Tuning an antibody Fv against a KaiC-like protein

The starting design is an antibody Fv that sits against a largely helical face of a KaiC-like domain-containing protein from Halobacteriales. Every structure and outcome here is a model's prediction, untested by experiment.

Target: MDGNSGDIAMSTNPDDSGSTETPLNVLLLAPSVGSHEDEVCGELLHGPGERDRALLVTCMESPAERLDVWTDHEDGRPGDATVIDVEAAARSTAATPSGTDGPPNAVVESVDPETDLVGLGDVIDRHLAALVSEGETTLCVHSVSDLLQRAEERAVFKFLEVLTSTVERAGVVAHYHMNPDVHDPETIETFEVLFDSVVDLRTANVAGE

Starting design: VH: EVQLLESGGDLIQPGGSLRLSCAASGVTINKREMSWVRQAPGKGLEWVSIIYTNGITYYADSVKGRFTISRDNSKNTLYLQMHSLRAEDTAVYYCARDTSILSIKVWGKGTTVTVSS VL: DIVMTQSPSFLSASVGDRVTITCRASQGVGKFLAWYQQKPGKAPKLLIQAAKKLLSGVPSRFSGSGSGTEFTLTISSLQPEDFATYYCQQAYSEPFTFGQGTKVEIK

Co-folded model of the target and the binder:
Amino acid sequence: MDGNSGDIAMSTNPDDSGSTETPLNVLLLAPSVGSHEDEVCGELLHGPGERDRALLVTCMESPAERLDVWTDHEDGRPGDATVIDVEAAARSTAATPSGTDGPPNAVVESVDPETDLVGLGDVIDRHLAALVSEGETTLCVHSVSDLLQRAEERAVFKFLEVLTSTVERAGVVAHYHMNPDVHDPETIETFEVLFDSVVDLRTANVAGE
Amino acid sequence: EVQLLESGGDLIQPGGSLRLSCAASGVTINKREMSWVRQAPGKGLEWVSIIYTNGITYYADSVKGRFTISRDNSKNTLYLQMHSLRAEDTAVYYCARDTSILSIKVWGKGTTVTVSS
Amino acid sequence: DIVMTQSPSFLSASVGDRVTITCRASQGVGKFLAWYQQKPGKAPKLLIQAAKKLLSGVPSRFSGSGSGTEFTLTISSLQPEDFATYYCQQAYSEPFTFGQGTKVEIK
Repeated sequence: MDGNSGDIAMSTNPDDSGSTETPLNVLLLAPSVGSHEDEVCGELLHGPGERDRALLVTCMESPAERLDVWTDHEDGRPGDATVIDVEAAARSTAATPSGTDGPPNAVVESVDPETDLVGLGDVIDRHLAALVSEGETTLCVHSVSDLLQRAEERAVFKFLEVLTSTVERAGVVAHYHMNPDVHDPETIETFEVLFDSVVDLRTANVAGE
Repeated sequence: EVQLLESGGDLIQPGGSLRLSCAASGVTINKREMSWVRQAPGKGLEWVSIIYTNGITYYADSVKGRFTISRDNSKNTLYLQMHSLRAEDTAVYYCARDTSILSIKVWGKGTTVTVSS
Repeated sequence: DIVMTQSPSFLSASVGDRVTITCRASQGVGKFLAWYQQKPGKAPKLLIQAAKKLLSGVPSRFSGSGSGTEFTLTISSLQPEDFATYYCQQAYSEPFTFGQGTKVEIK
């Protein structure tokens, strides 16, 4: 199976039997240092078909950083974005972005830091349903590693199992950031099962370094 | 390499008490969930108990109130304290180390408990 | 308690056969399903976690599939060393129950 965009080699999850469909749930393994994470995120967000809407879930990273990746794409006028800001204590001073010259339709919803993963899932489901009703929608979660700092691995796995199932039912293309440098290899392998493919920047050969 | 070594299995009369120990090496015992699983002679596997990394414990109904799972982090050792033993508690008891999604990746060799008058 | 039911309880097959073992959960367990192999006198060995994730060192002839309530372990080409009892286990909610086991005999 070849990558969806043609610019990034993607692998099908080796346990995924018999499917040649375009992957809907993509795990992006981006190391702390030396990765082209934002470039690859942008390619996944926009894909070959150009998407009208993005739902961005940010945990430790500020909403502005993911919004900049969404709006900084070469096609000039990306559609609407909604950011679900899962505040963390270390980032609580980060301003909600309003400083981009991008589309006026960027919406940021802050989630109470005390909200559990079930509550976060409900917020994501509501916004995803709304965005899908209005156009071609993509989802970005930044990041699985950040969620793992706030919750037990089993809870995060359950949350992602439900979320990836929702994405599949909605026909949405989604990707999920994970920093492989901060996890045991077996943890990474376990989470890989949830996704249709893995883009691994530890081993990816990105042209034009 | 993670290794688990059980001890404390014995022949004991009904109503007696035993404490099983499981010495872990190659890992700090409170870094992952730890479990006990038993297998009666000629029978299938039966989950007995788990202790989570945060210290919360759960038990199968068949042992609840009679068995207590615990750990001593300074000795890197898991315990199963058994009271009010019954004939149906006769089994090989396995110490188990769970993956992050609670599959059992590492098993000890087992220690045999026989409850017989 | 979530009841795990394996089918069949016993299976006799020839070397090279494709073997399929089914595990049914009495309620949905998502992908929280593991498969174990146990040979006589030995501790069980984890083959598959998360319904389909093959553990390192497990031969590729083993595969798992399913989610929710119906799960399958497949051995694509049975080998003599695959004579064993196989167990499924749900890891969704306490108590983390096992199936009753499937004994595979080589003809």

Binder residues carry H: or L: for the heavy or light chain and are numbered sequentially along each; unprefixed residues are the target's. In CDR-H3, H:Ser100 hydrogen-bonds to Glu153, H:Ile101 rests on Phe157 and Thr190, H:Leu102 lies against Arg154, and H:Lys105 pairs with Glu186. The light chain covers Phe157 and Lys158 with L:Phe32, meets Val193 through CDR-L2, and hydrogen-bonds to Arg154 through the CDR-L3 backbone. This design is the current lead until a variant beats it.

Following L:K52H, the target is predicted to be bound about as well as by the current lead. The CDR-L2 lysine leans on Val193, whereas histidine lies against Asp15. One contact replaces another, and the swap is not kept.

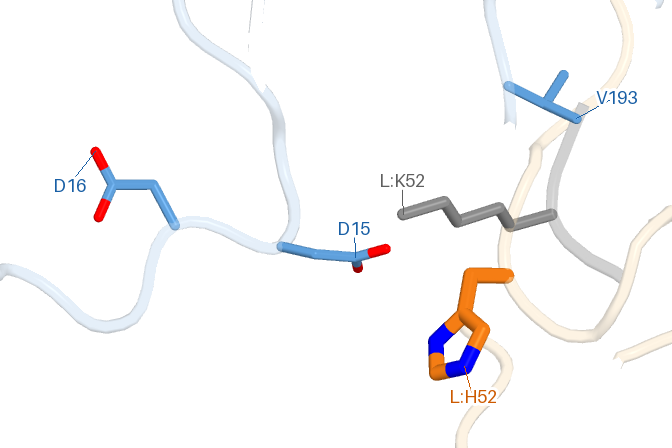
L:K52H near Asp15, Asp16 and Val193, with the old side chain gray, the new one orange and target residues blue. The close-ups each come from a single predicted structure, whose polar contacts are dashed; the text goes by what most predictions agree on, which may be fewer bonds.

With L:K31F, predicted binding goes down. This CDR-L1 lysine lies along Glu161, and the model cannot confidently place the phenylalanine variant. A rigid, greasy ring is probably a poor neighbor for that carboxylate.

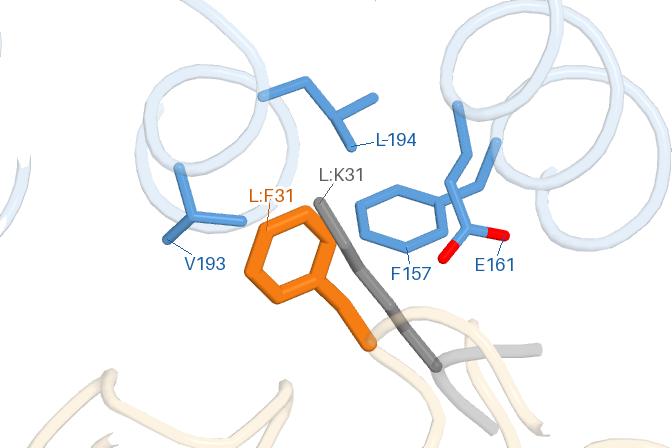
L:K31F with Phe157, Glu161, Val193 and Leu194.

Next comes H:R32Y + L:F32Q + L:F96W, which is predicted to do little to binding. Glutamine still covers Phe157 and Lys158, and tryptophan presses on Arg154, which L:Phe96 only brushes. H:Tyr32 stays peripheral, like the arginine before it, while H:Arg97 gains a salt bridge to Glu186. The lead stands.

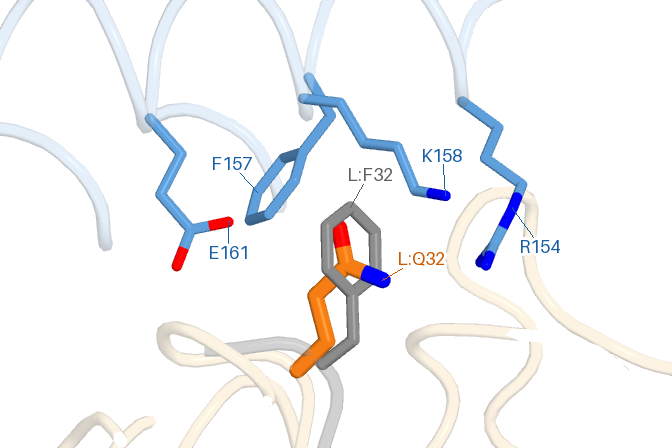
L:F32Q with Arg154, Phe157, Lys158 and Glu161.

Introduced into the current lead, H:S103G produces a large gain in predicted binding. Neither serine nor glycine steadily touches the target, but the surrounding contacts change. H:Ser100 trades its hydrogen bond with Glu153 for a backbone bond to Arg154, H:Leu102 leaves Arg154, and H:Arg32 settles against Glu186, although H:Asp98 also nears that acid. Glycine allows backbone angles that serine disfavors, so it may let CDR-H3 seat more comfortably. This variant becomes the current lead.

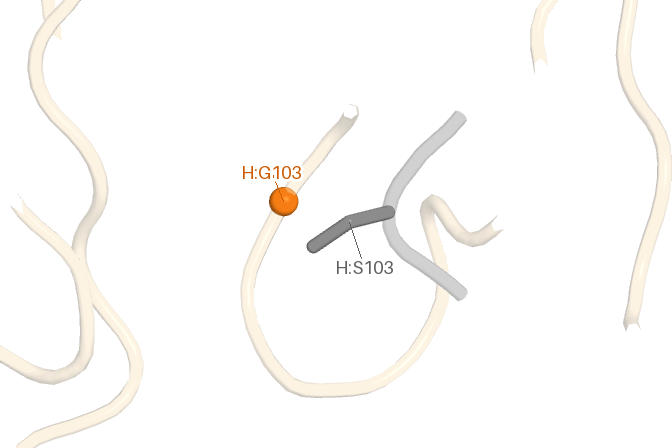
H:S103G, with no target residue close enough to draw.

The expected effect of H:R97T + L:G30V + L:K53L is greatly reduced binding. The swaps remove the H:Arg97 salt bridge to Glu186, add bulk near Glu161 and replace the lysine resting on Val193. No reliable pose emerges, and the damage cannot be traced to one swap.

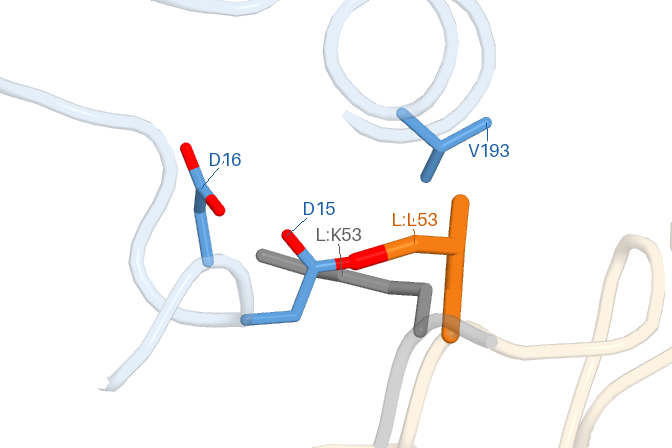
L:K53L with Asp15, Asp16 and Val193.

Following L:F96D, the target is predicted to be bound less well. In the lead, this CDR-L3 ring lies against Arg154. Aspartate forms a salt bridge there instead, as does L:Glu94, but L:Tyr92 loses its backbone hydrogen bond to the arginine. Charge pairs pay a price for shedding water, and here they apparently fail to replace the ring and that bond.

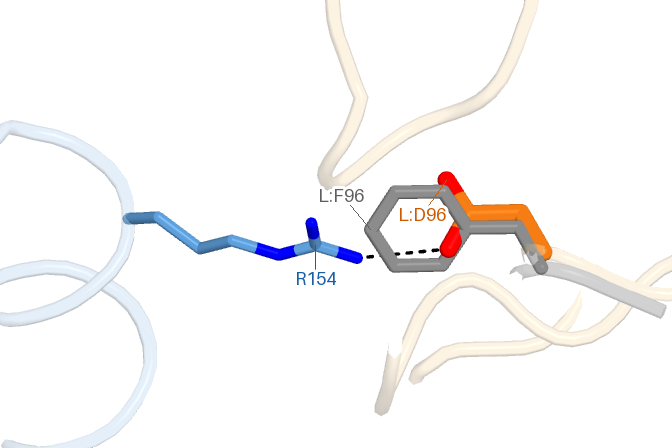
L:F96D beside Arg154.

With H:R97K + H:S100T + L:Y92L, modelled binding drops. Lysine keeps the bridge to Glu186. Threonine hydrogen-bonds to Arg154 but lacks serine's backbone bond and packing, while leucine keeps tyrosine's backbone bonds without lying against Lys158. H:Ile101 also leaves Glu153. Several small losses of fit may add up, and the lead stays.

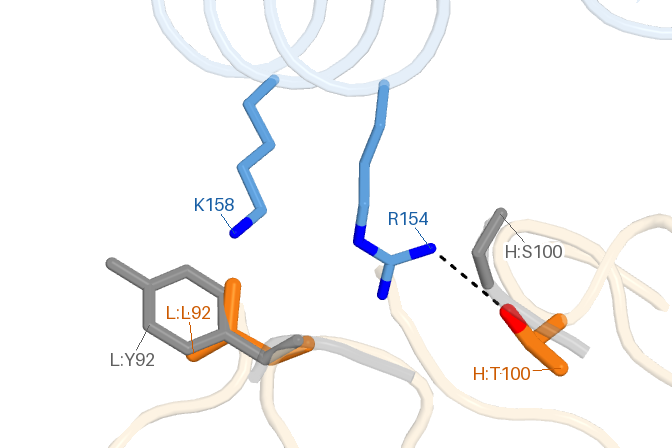
L:Y92L + H:S100T with Arg154 and Lys158.

For H:S100R + H:I101K + L:G30D, the prediction is sharply weaker binding. In the lead, H:Ser100 bonds to Arg154, H:Ile101 nestles among Glu153, Arg154, Phe157 and Thr190, and L:Gly30 skims Glu161. The variant has no dependable pose. Two positive side chains near Arg154 and an acid near Glu161 could all be repelled, though none is tested alone.

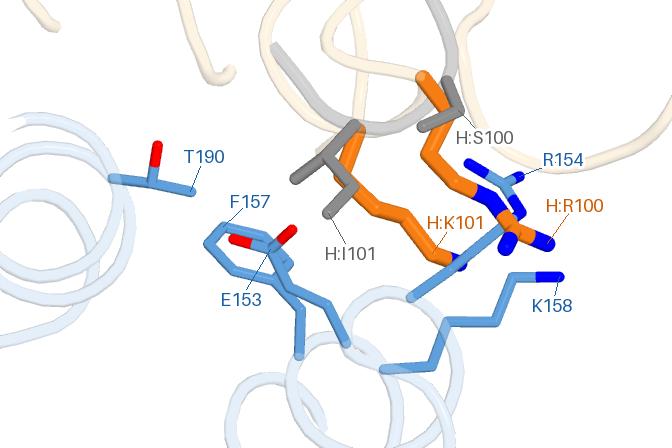
H:I101K + H:S100R laid onto the earlier design's pose, with Glu153, Arg154, Phe157, Lys158 and Thr190.

Introduced together, H:E33G + L:A50K + L:A91P produce a large loss in predicted binding, and the model finds no convincing placement. Removing H:Glu33 should ease repulsion from Glu153, but lysine may crowd the space where L:Ala50 grazes Val193. Proline could also distort the backbone where L:Ala91 bonds to Arg154. Their separate effects are unknown.

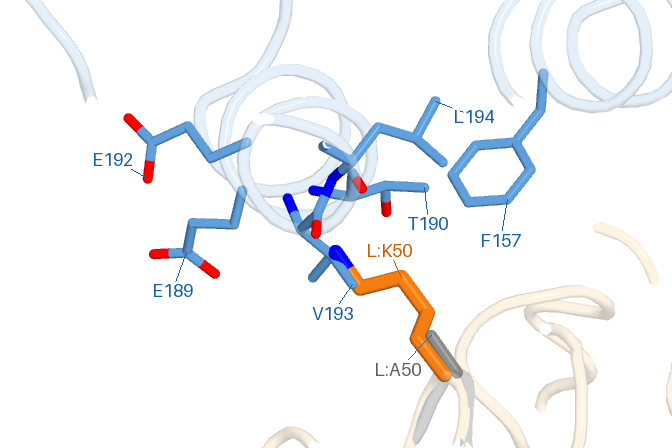
L:A50K laid onto the earlier design's pose, with Phe157, Glu189, Thr190, Glu192, Val193 and Leu194.

The computed effect of H:K31Y + L:K52Y + L:Y92D is binding comparable to the current lead's. Both new tyrosines, like the lysines they replace, only graze the target. L:Asp92 keeps the backbone bonds to Arg154 and Lys158 and exchanges packing on Lys158 for a salt bridge, plausibly an even trade. The swaps are not kept.

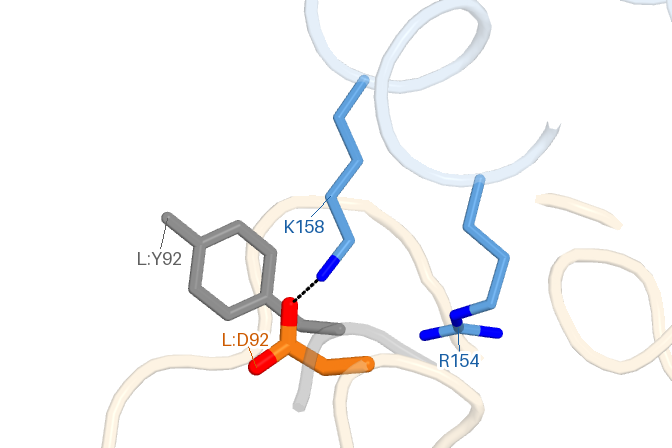
L:Y92D with Arg154 and Lys158.

Following H:K31H + H:R97Y + H:L102I, the target is expected to be held about as well as before. Histidine hydrogen-bonds to Asp184 and Glu186, where lysine only brushes Asp184, while tyrosine gives up the Glu186 salt bridge. Isoleucine preserves leucine's contacts with Phe157, Thr190 and Val193, as suits a similarly sized hydrophobic residue. The lead is unchanged.

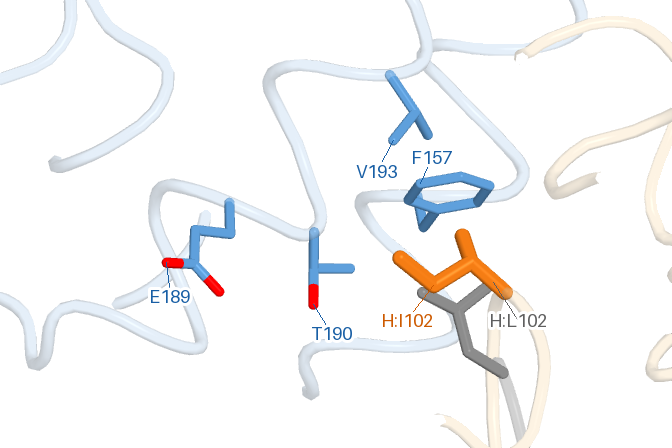
H:L102I with Phe157, Glu189, Thr190 and Val193.

With H:R97Y alone, predicted binding stays put, as does the lead. Tyrosine makes no lasting target contact, so the Glu186 salt bridge appears dispensable. H:Asp98 also ceases to sit near Glu186, and that relief may offset the loss.

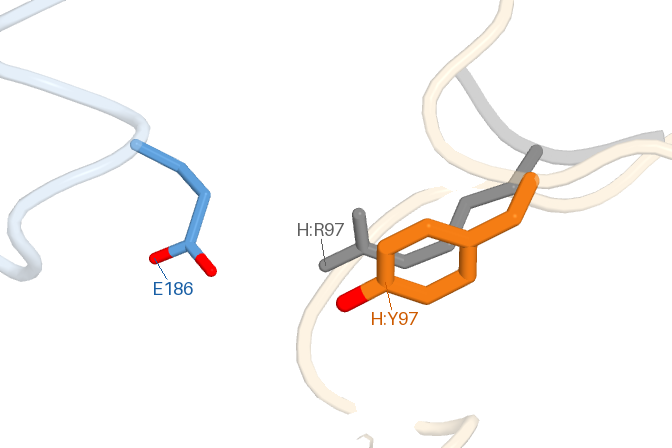
H:R97Y near Glu186.

Next is H:T99K + H:I101V + L:F32L, which is predicted to enhance binding. Lysine just reaches Glu186 and Thr190, where threonine makes no steady contact. Valine keeps Arg154 and Phe157 but releases Glu153 and Thr190; leucine keeps Phe157 and Lys158 but releases Glu161. H:Arg32 switches its salt bridge from Glu153 to Asp184, H:Asp98 leaves Glu186, and H:Ser100 loses its backbone bond to Arg154. Trimmer hydrophobic residues and better charge matching may both help, but the credit belongs to the set. All three are carried into a new current lead.

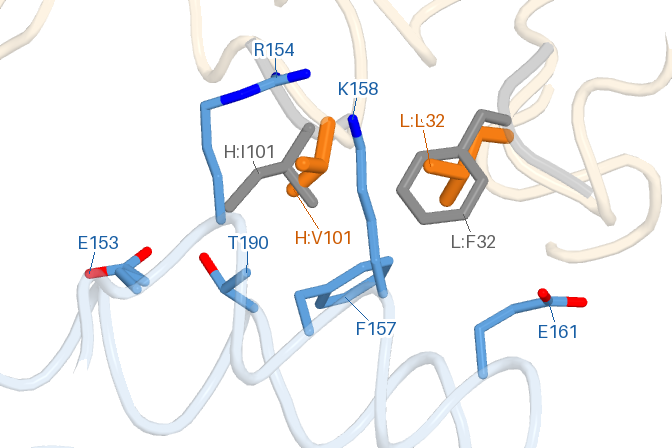
H:I101V + L:F32L with Glu153, Arg154, Phe157, Lys158, Glu161 and Thr190.

Introduced into this lead, H:Y52D + L:K31S + L:A91L produce no net change in predicted binding, and are not kept. The pose shifts. Aspartate gives up tyrosine's contact with Arg154 and sits near like-charged Glu152, while H:Arg32 loses Glu186. Serine drops lysine's salt bridge to Glu168 but hydrogen-bonds to Glu161, so a small polar residue seems acceptable here. L:Leu91 makes a backbone bond to Arg154, which alanine only skims in this lead.

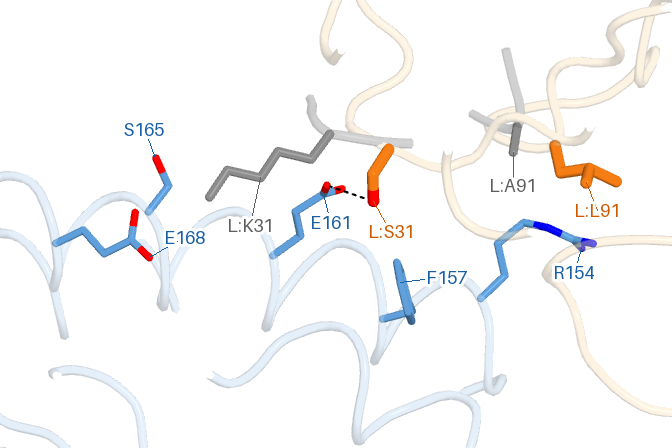
L:K31S + L:A91L with Arg154, Phe157, Glu161, Ser165 and Glu168.

The modelled effect of H:Y52D alone is binding comparable to the current lead's. The CDR-H2 ring no longer rests on Arg154, aspartate finds no steady partner, and H:Arg32 stops lying against Glu186. The contacts do not explain why these losses cost so little. Tyrosine stays.

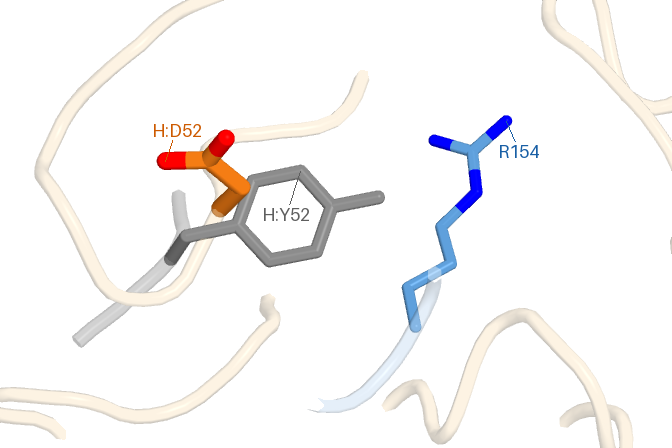
H:Y52D near Arg154.

The best design overall carries H:T99K + H:I101V + H:S103G + L:F32L. It has a confidently modelled interface and is predicted to bind far better than the start.

Final design: VH: EVQLLESGGDLIQPGGSLRLSCAASGVTINKREMSWVRQAPGKGLEWVSIIYTNGITYYADSVKGRFTISRDNSKNTLYLQMHSLRAEDTAVYYCARDKSVLGIKVWGKGTTVTVSS VL: DIVMTQSPSFLSASVGDRVTITCRASQGVGKLLAWYQQKPGKAPKLLIQAAKKLLSGVPSRFSGSGSGTEFTLTISSLQPEDFATYYCQQAYSEPFTFGQGTKVEIK

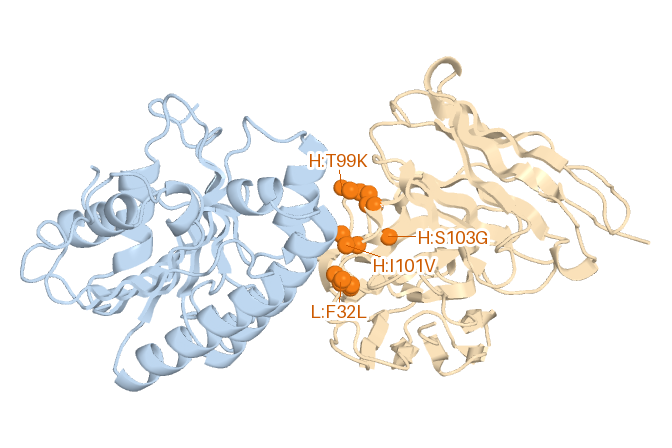
The whole final complex, with the target pale blue, the binder pale orange and side chains that differ from the start as orange spheres.

The predictions favor a hydrophobic center over Arg154, Phe157, Lys158, Thr190 and Val193, supplied by modest aliphatic side chains at H:101, H:102 and L:32, with an aromatic ring at L:96. Glycine at H:103 gives the clearest single gain, apparently through loop shape. The backbone of L:92 bonds to Arg154 and Lys158 with varied side chains. Around the acidic rim, the best design places H:Arg32 by Asp184 and Glu186, H:Lys99 by Glu186, and L:Lys31 by Glu161 and Glu168, though individual salt bridges can be spared.

The predictions disfavor phenylalanine at L:31 and aspartate at L:96. Less certainly, since these come only in combinations, they warn against positive charges at H:100 and H:101, bulk at L:30 or L:50, and proline at L:91. On this target, they favor a close fit around Arg154 and Phe157 over simply adding charge pairs.